User: The target is the ATP synthase epsilon chain from the Parcubacteria group: MKIHFEITTPERQFVKDEVDSVTAMTQVGELTILNNHIPLVVPVAPGEVRVKKDGEELYFAVAGGFLEVRRELKGEPHDTRATILADSAVRVEEIEEVEAEQARQRAKKAMEEYKTTDSEKFAEATAAFERALSQLHVARRRKARGQTGIQQE

The starting design is a 69-residue minibinder: DKKKEKFDKFWEEFRKNPPKTIPEALEELAAFFREVLEEVEDEEERLEYFAFALKLYRKIRRYYRALSA

The predicted pose of the binder on its target:
Amino acid sequence: MKIHFEITTPERQFVKDEVDSVTAMTQVGELTILNNHIPLVVPVAPGEVRVKKDGEELYFAVAGGFLEVRRELKGEPHDTRATILADSAVRVEEIEEVEAEQARQRAKKAMEEYKTTDSEKFAEATAAFERALSQLHVARRRKARGQTGIQQE
Amino acid sequence: DKKKEKFDKFWEEFRKNPPKTIPEALEELAAFFREVLEEVEDEEERLEYFAFALKLYRKIRRYYRALSA
Repeated sequence: MKIHFEITTPERQFVKDEVDSVTAMTQVGELTILNNHIPLVVPVAPGEVRVKKDGEELYFAVAGGFLEVRRELKGEPHDTRATILADSAVRVEEIEEVEAEQARQRAKKAMEEYKTTDSEKFAEATAAFERALSQLHVARRRKARGQTGIQQE
Repeated sequence: DKKKEKFDKFWEEFRKNPPKTIPEALEELAAFFREVLEEVEDEEERLEYFAFALKLYRKIRRYYRALSA
């Protein structure tokens, strides 16, 4: 059974989707919201929010805030809404991919700059490029797993 | 105005007898916020209350961080 899931910051609605479950870190441990959960408002610690949708896991980083669970329509089986009310939020896989791509580009630029002028810095840049490629590969595989839903997550 | 006054009043009472731990303090704020939201149906107005609650969330964490320094 699906629930309505949202992440809202003071500036905008960051995410809105229908999902199977949402797991957030509260003051007493992890709390998982499924369909038909009772209404509540609890504080959320800075950290990871894990969302399951159709066999995929999606991860978000939030800067703390609140988790609100409420019903949209009385008596409807699919009326549960879980809202993360947070200062900021970002999808973790997107951060990792962007950061790895930026590191790759910086290293490539450094390789081009030092290729003929400084062999030690060129070697350092090449090593950084290889590390960034490995990080990018890992980030893209994790992002694809969340999209395809065929991995053991 | 009225929204801010509710949260300022909460903070004033909080300081008189603050809970010993951050989890306890944040649970008190969440309980207060829940009560406020029960009276409000308009989604735009709820977002305004959320902004004040979030400011207090940060303020409480700063308060306890300063005590542990």

Where do they meet?

Expert: The binder's second and third helices lie across target strands and loops, covering a largely nonpolar patch that includes P10, V41, P43, F66 and L85. Target E68, R70 and D87 provide salt bridges. None of these binders has been made or assayed, so all structures and outcomes are computed.

User: How does a mutant with I22L and R34F fare?

Expert: Binder I22 grazes target Q27, and R34 rests on V41. Together the swaps are predicted to stabilize the complex, and both are kept. L22 remains peripheral, while F34 spreads over target P39, L40 and V41. That nonpolar cover may help, though neither swap is tried alone.

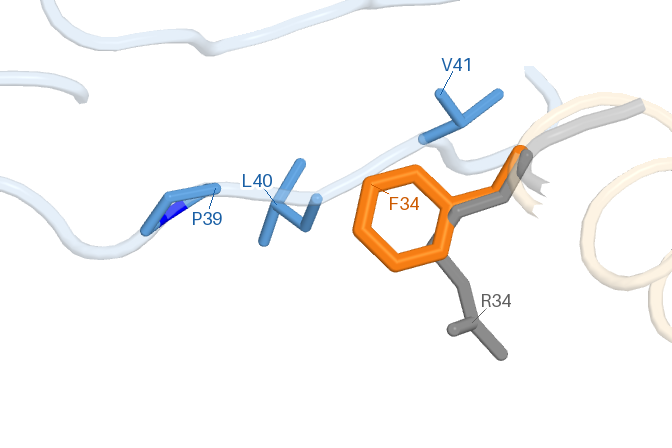
R34F beside target P39, L40 and V41, with the old binder laid onto the new pose, the old side chain gray, the new one orange and target residues blue. Here and below, any dashes link polar atoms that lie close in one sampled model; the text goes by what most predictions agree on, which may be fewer bonds.

User: Building each time on the best design so far, what about P23L with Y57L?

Expert: Binder P23 meets target Q27, with a backbone hydrogen bond. Y57 lies against target G64, G65 and F66 and hydrogen-bonds to the V44 backbone. This mutant is predicted to destabilize the complex greatly and is dropped. Both hydrogen bonds vanish, as does the G64 contact. Leucine probably cannot replace tyrosine's reach and hydroxyl, but P23L may share the blame.

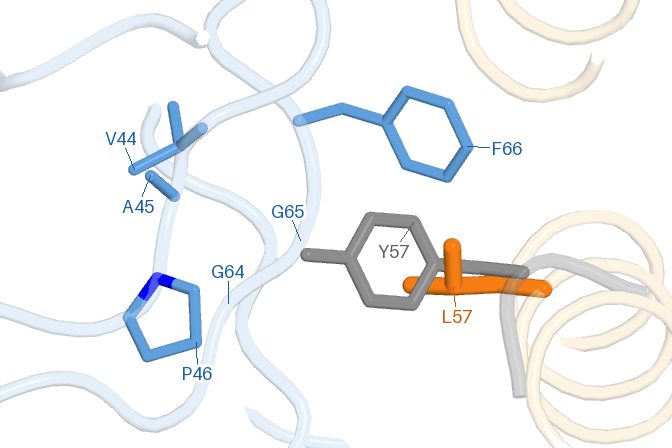
Y57L near target V44 and G64 to F66.

User: And E43W?

Expert: Binder E43 forms a salt bridge with target R70. Strong destabilization is predicted, so E43 stays. The tryptophan touches target T8 instead, and binder F50 loses hold of T9, P10 and A86. Its bulk may disturb how the helix sits, beyond any cost of losing the charge.

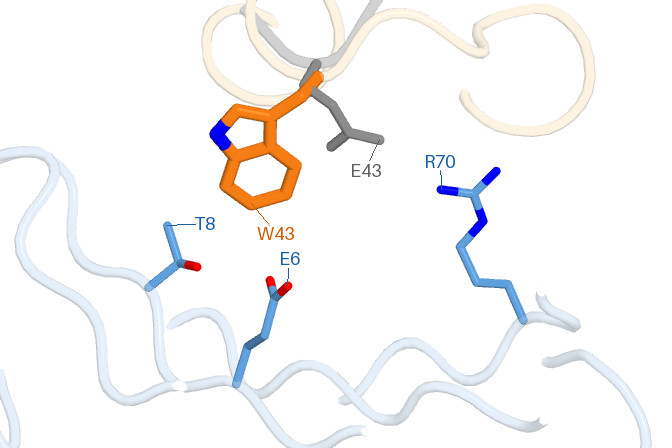
E43W with target E6, T8 and R70.

User: What does F50A do?

Expert: Binder F50 touches target T8, T9, P10, L85 and A86. Trimming it is predicted to stabilize the complex, and the swap carries forward. A50 touches only L85, but binder A51 now reaches P10, and L54 gains F66 and L85 while leaving D87. The ring may have kept its neighbors from settling.

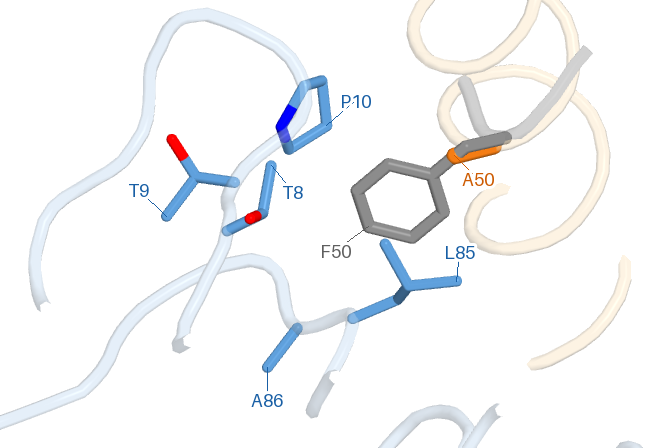
F50A with target T8 to P10, L85 and A86.

User: What about R62A?

Expert: Binder R62 has no lasting target contact. The prediction is a more stable complex, so A62 joins the best design so far. It nestles against F122, A123 and T126 on a target helix, while binder R58 reaches A127 and R61 forms a salt bridge with E130. Removing the long, charged side chain seems to let this helix come close.

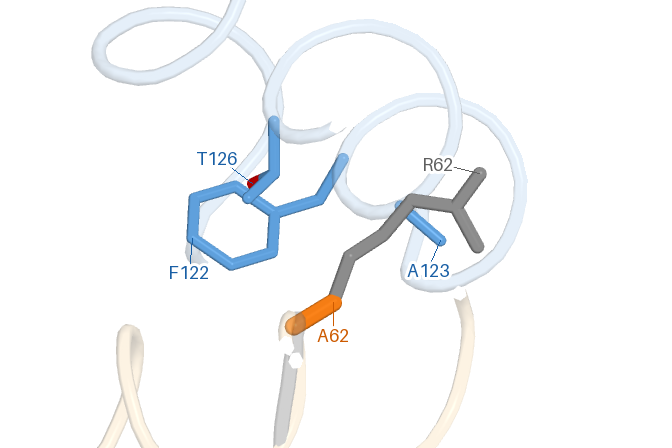
R62A beside target F122, A123 and T126, with the old binder laid onto the new pose.

User: Suppose F33M and A53D go in together.

Expert: Binder F33 sits against target V41, F66 and L85, and A53 against F66. The pair is predicted to destabilize the complex and is discarded. M33 leaves F66 and only brushes the others, while D53 puts a charge against that ring. Either could weaken the nonpolar core.

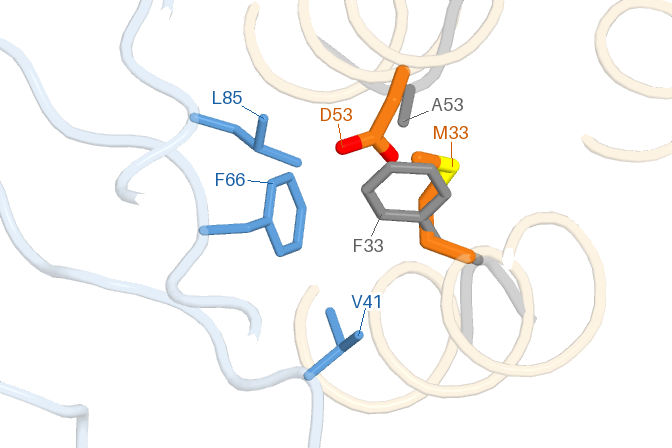
F33M and A53D with target V41, F66 and L85.

User: How about A30Y?

Expert: Binder A30 is tucked among target V41, V42, P43 and F66. Tyrosine is predicted to destabilize the complex severely, so alanine remains. Y30 finds no new partners, and binder E27 and F34 lose target P43 and P39, respectively. The space is probably too tight for a ring.

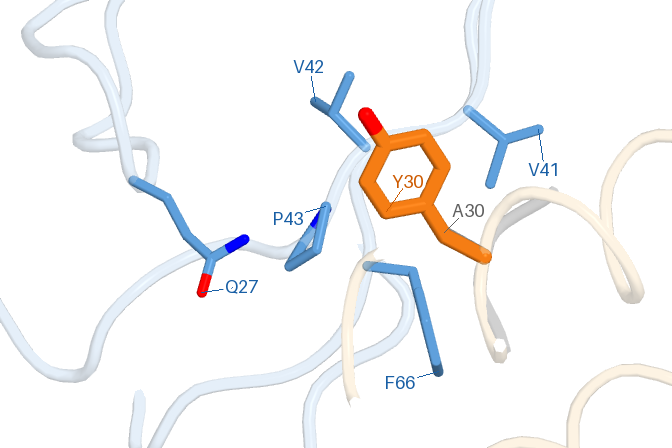
A30Y with target Q27, V41 to P43 and F66.

User: What happens with F34K, E48K and R65W?

Expert: Binder F34 covers target P39 to V41, and E48 has no steady partner. R65 touches target M111, T126 and F129 and pairs with E130. This mutant is predicted to stabilize the complex, and all three swaps are kept. K34 retains only V41, and K48 stays clear of the target. W65 adds F122 and trades the salt bridge for a hydrogen bond to E130. Its broad ring plausibly suits that nonpolar face, though its share is not isolated.

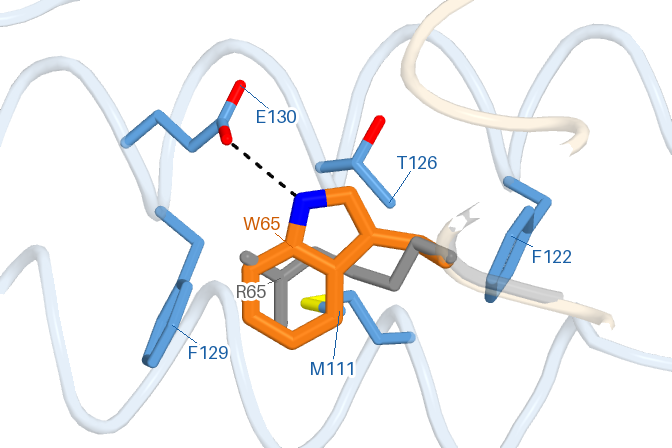
R65W with target M111, F122, T126, F129 and E130.

User: And L54W?

Expert: Binder L54 contacts target P10, F66, L85 and A86. A less stable complex is predicted, and leucine stays. W54 gains T9, D87 and a hydrogen bond to the L85 backbone, but leaves F66, while binder L47 and A51 lose P10. The larger ring apparently displaces better packing.

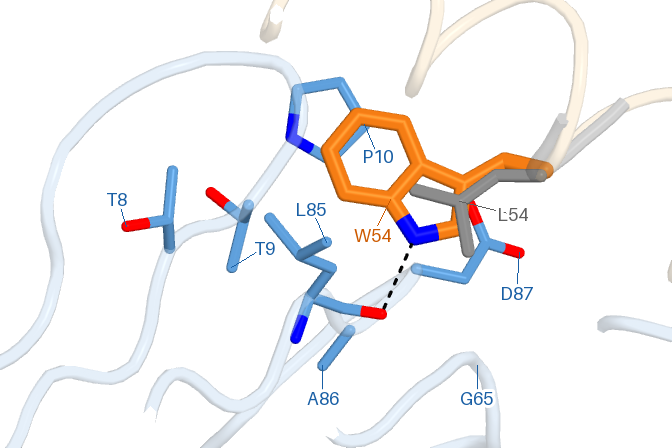
L54W with target T8 to P10 and L85 to D87.

User: What does K59F change?

Expert: Binder K59 makes no consistent target contact. Predicted stability is about the same, so the swap is not adopted. F59 reaches target E120 and A123, perhaps too peripheral a contact to matter.

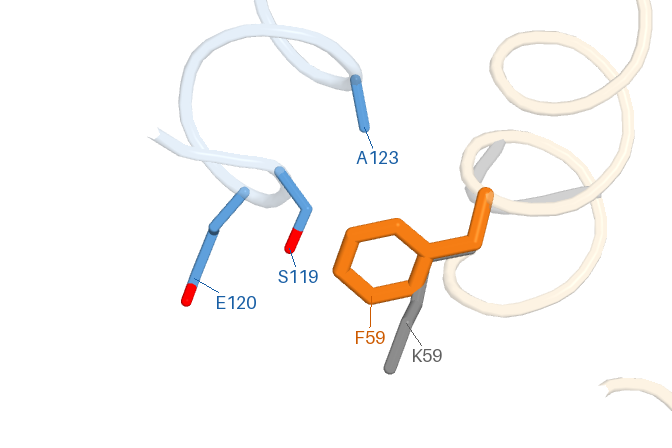
K59F near target S119, E120 and A123.

User: What about A30M with L54R?

Expert: Binder A30 faces target V41 to P43 and F66, while L54 spans P10, F66, L85 and A86. The combination is predicted to destabilize the complex sharply and is set aside. M30 gains no partners. R54 forms a salt bridge with target D87 but gives up P10 and L85. Crowding at 30 and lost nonpolar packing at 54 may both contribute.

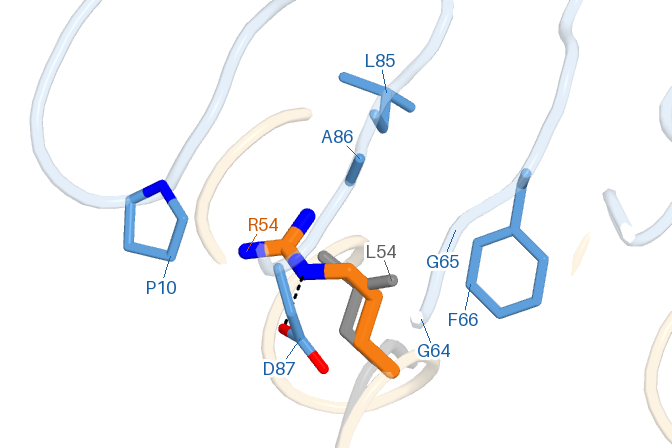
L54R with target P10, F66 and L85 to D87.

User: How do A53V and Y57L fare together?

Expert: Binder A53 touches target F66, and Y57 lines G64 to F66 while bonding to the V44 backbone. These swaps are predicted to destabilize the complex, and neither is kept. V53 still meets F66, but L57 retains only that residue and loses the hydrogen bond. This again points toward tyrosine, though Y57L never appears alone.

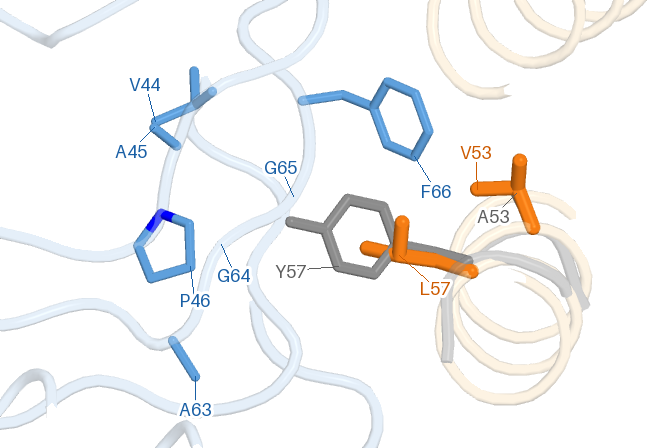
Y57L and A53V with target V44 to P46 and A63 to F66.

User: And R46W with A53W?

Expert: Binder R46 pairs with target E68, close to the like-charged R70, and A53 rests on F66. The predicted result is a far less stable complex, so both are rejected. W46 hydrogen-bonds to E68 and touches T8, T83 and L85, while W53 adds G65 and L85. Yet the salt bridges from binder 43 and 46 both disappear. The rings may wedge the helix out of place.

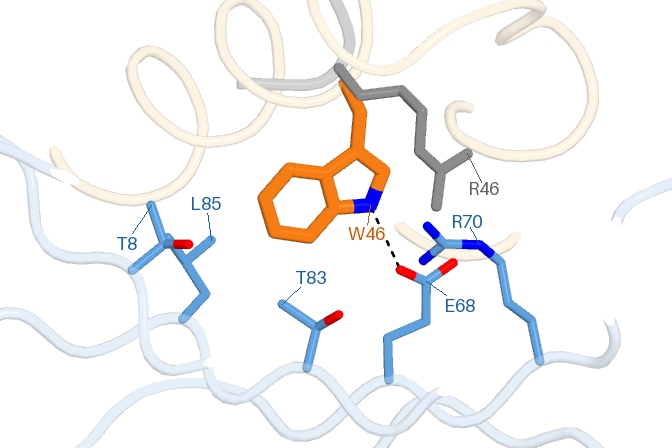
R46W with target T8, E68, R70, T83 and L85.

User: What about K34W with E43Q?

Expert: Binder K34 touches target V41, and E43 pairs with R70. The mutant is predicted to leave stability essentially unchanged and is not carried forward. W34 covers target P39 to V41, while Q43 has no steady contact. A gain may offset a loss, or neither may matter much.

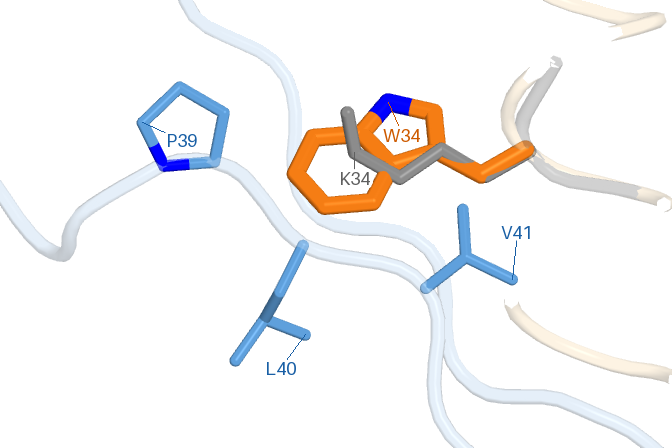
K34W with target P39, L40 and V41.

User: How does A50S compare?

Expert: Binder A50 touches target L85. No real change in stability is predicted, so alanine stays. Serine keeps that contact, although binder L47 loses P10. Small size seems to count for more here than polarity.

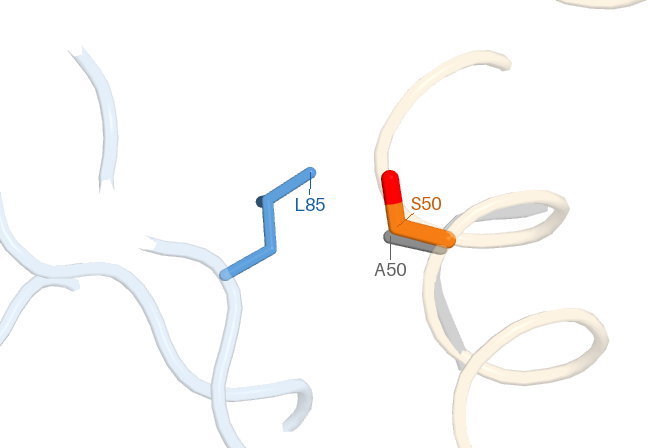
A50S beside target L85.

User: What of E27M, R61K and W65Y?

Expert: Binder E27 skims target Q27 and P43, and R61 touches P46 and pairs with E130. W65 covers target M111, F122, T126, F129 and E130. The trio is predicted to destabilize the complex and is dropped. M27 settles on P43, and both polar links to E130 survive, but K61 loses P46 and Y65 loses F129. The smaller side chains may cover too little, though the effects cannot be separated.

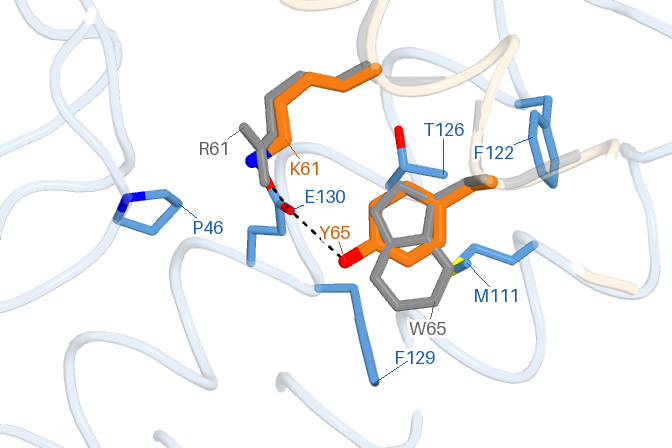
W65Y and R61K with target P46, M111, F122, T126, F129 and E130.

User: And A66Q?

Expert: Binder A66 touches target F122. The complex is predicted to be about as stable as before, and A66 is retained. Q66 keeps F122 and adds contact with K115, including a hydrogen bond to its backbone. The contacts do not explain why this brings no gain.

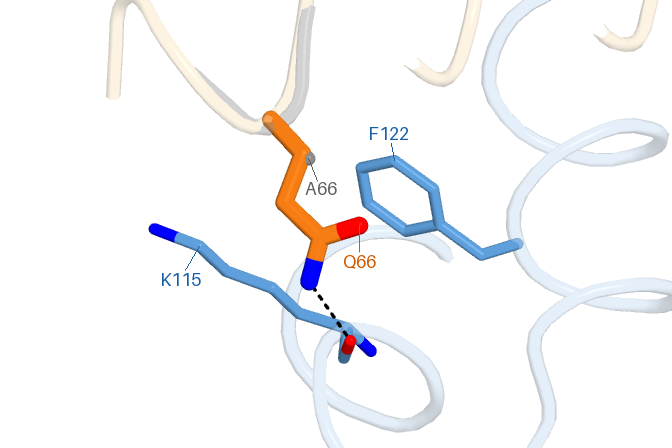
A66Q with target K115 and F122.

User: Which design is best overall, and what does this target want?

Expert: The best carries I22L, R34K, E48K, F50A, R62A and R65W: DKKKEKFDKFWEEFRKNPPKTLPEALEELAAFFKEVLEEVEDEEERLKYAAFALKLYRKIRAYYWALSA

It is predicted to form a far more stable complex than the starting design, with a confidently modelled interface.

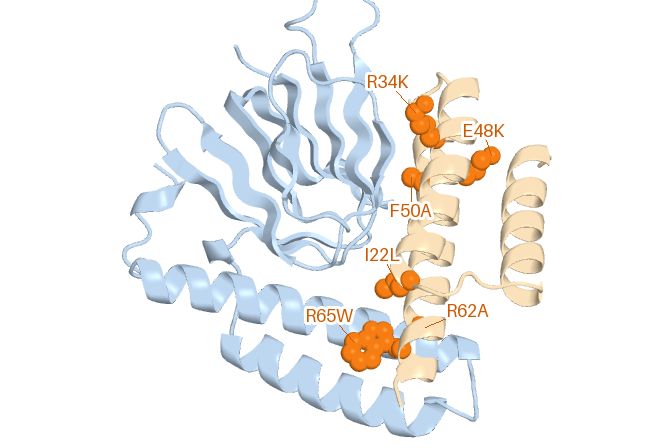
The whole final complex, with the target pale blue, the binder pale orange and side chains that differ from the start as orange spheres.

The predictions favor a snug nonpolar core around target F66 and L85, with alanine at binder 30, a small residue at 50 and leucine at 54. Binder F33, A53 and Y57, with its hydrogen bond to the target backbone, also look worth keeping, though that evidence comes from combined swaps.

Against the target helix, they favor alanine at binder 62 and, less certainly, tryptophan at 65. Binder R46, R58 and R61 supply salt bridges to target E68, D87 and E130, while positions 34, 59 and 66 appear tolerant.

They disfavor large rings at binder 30, 43, 50 and 54, and probably bulk or charge at 53. Extra contacts are not enough if they push the neighboring residues off the target.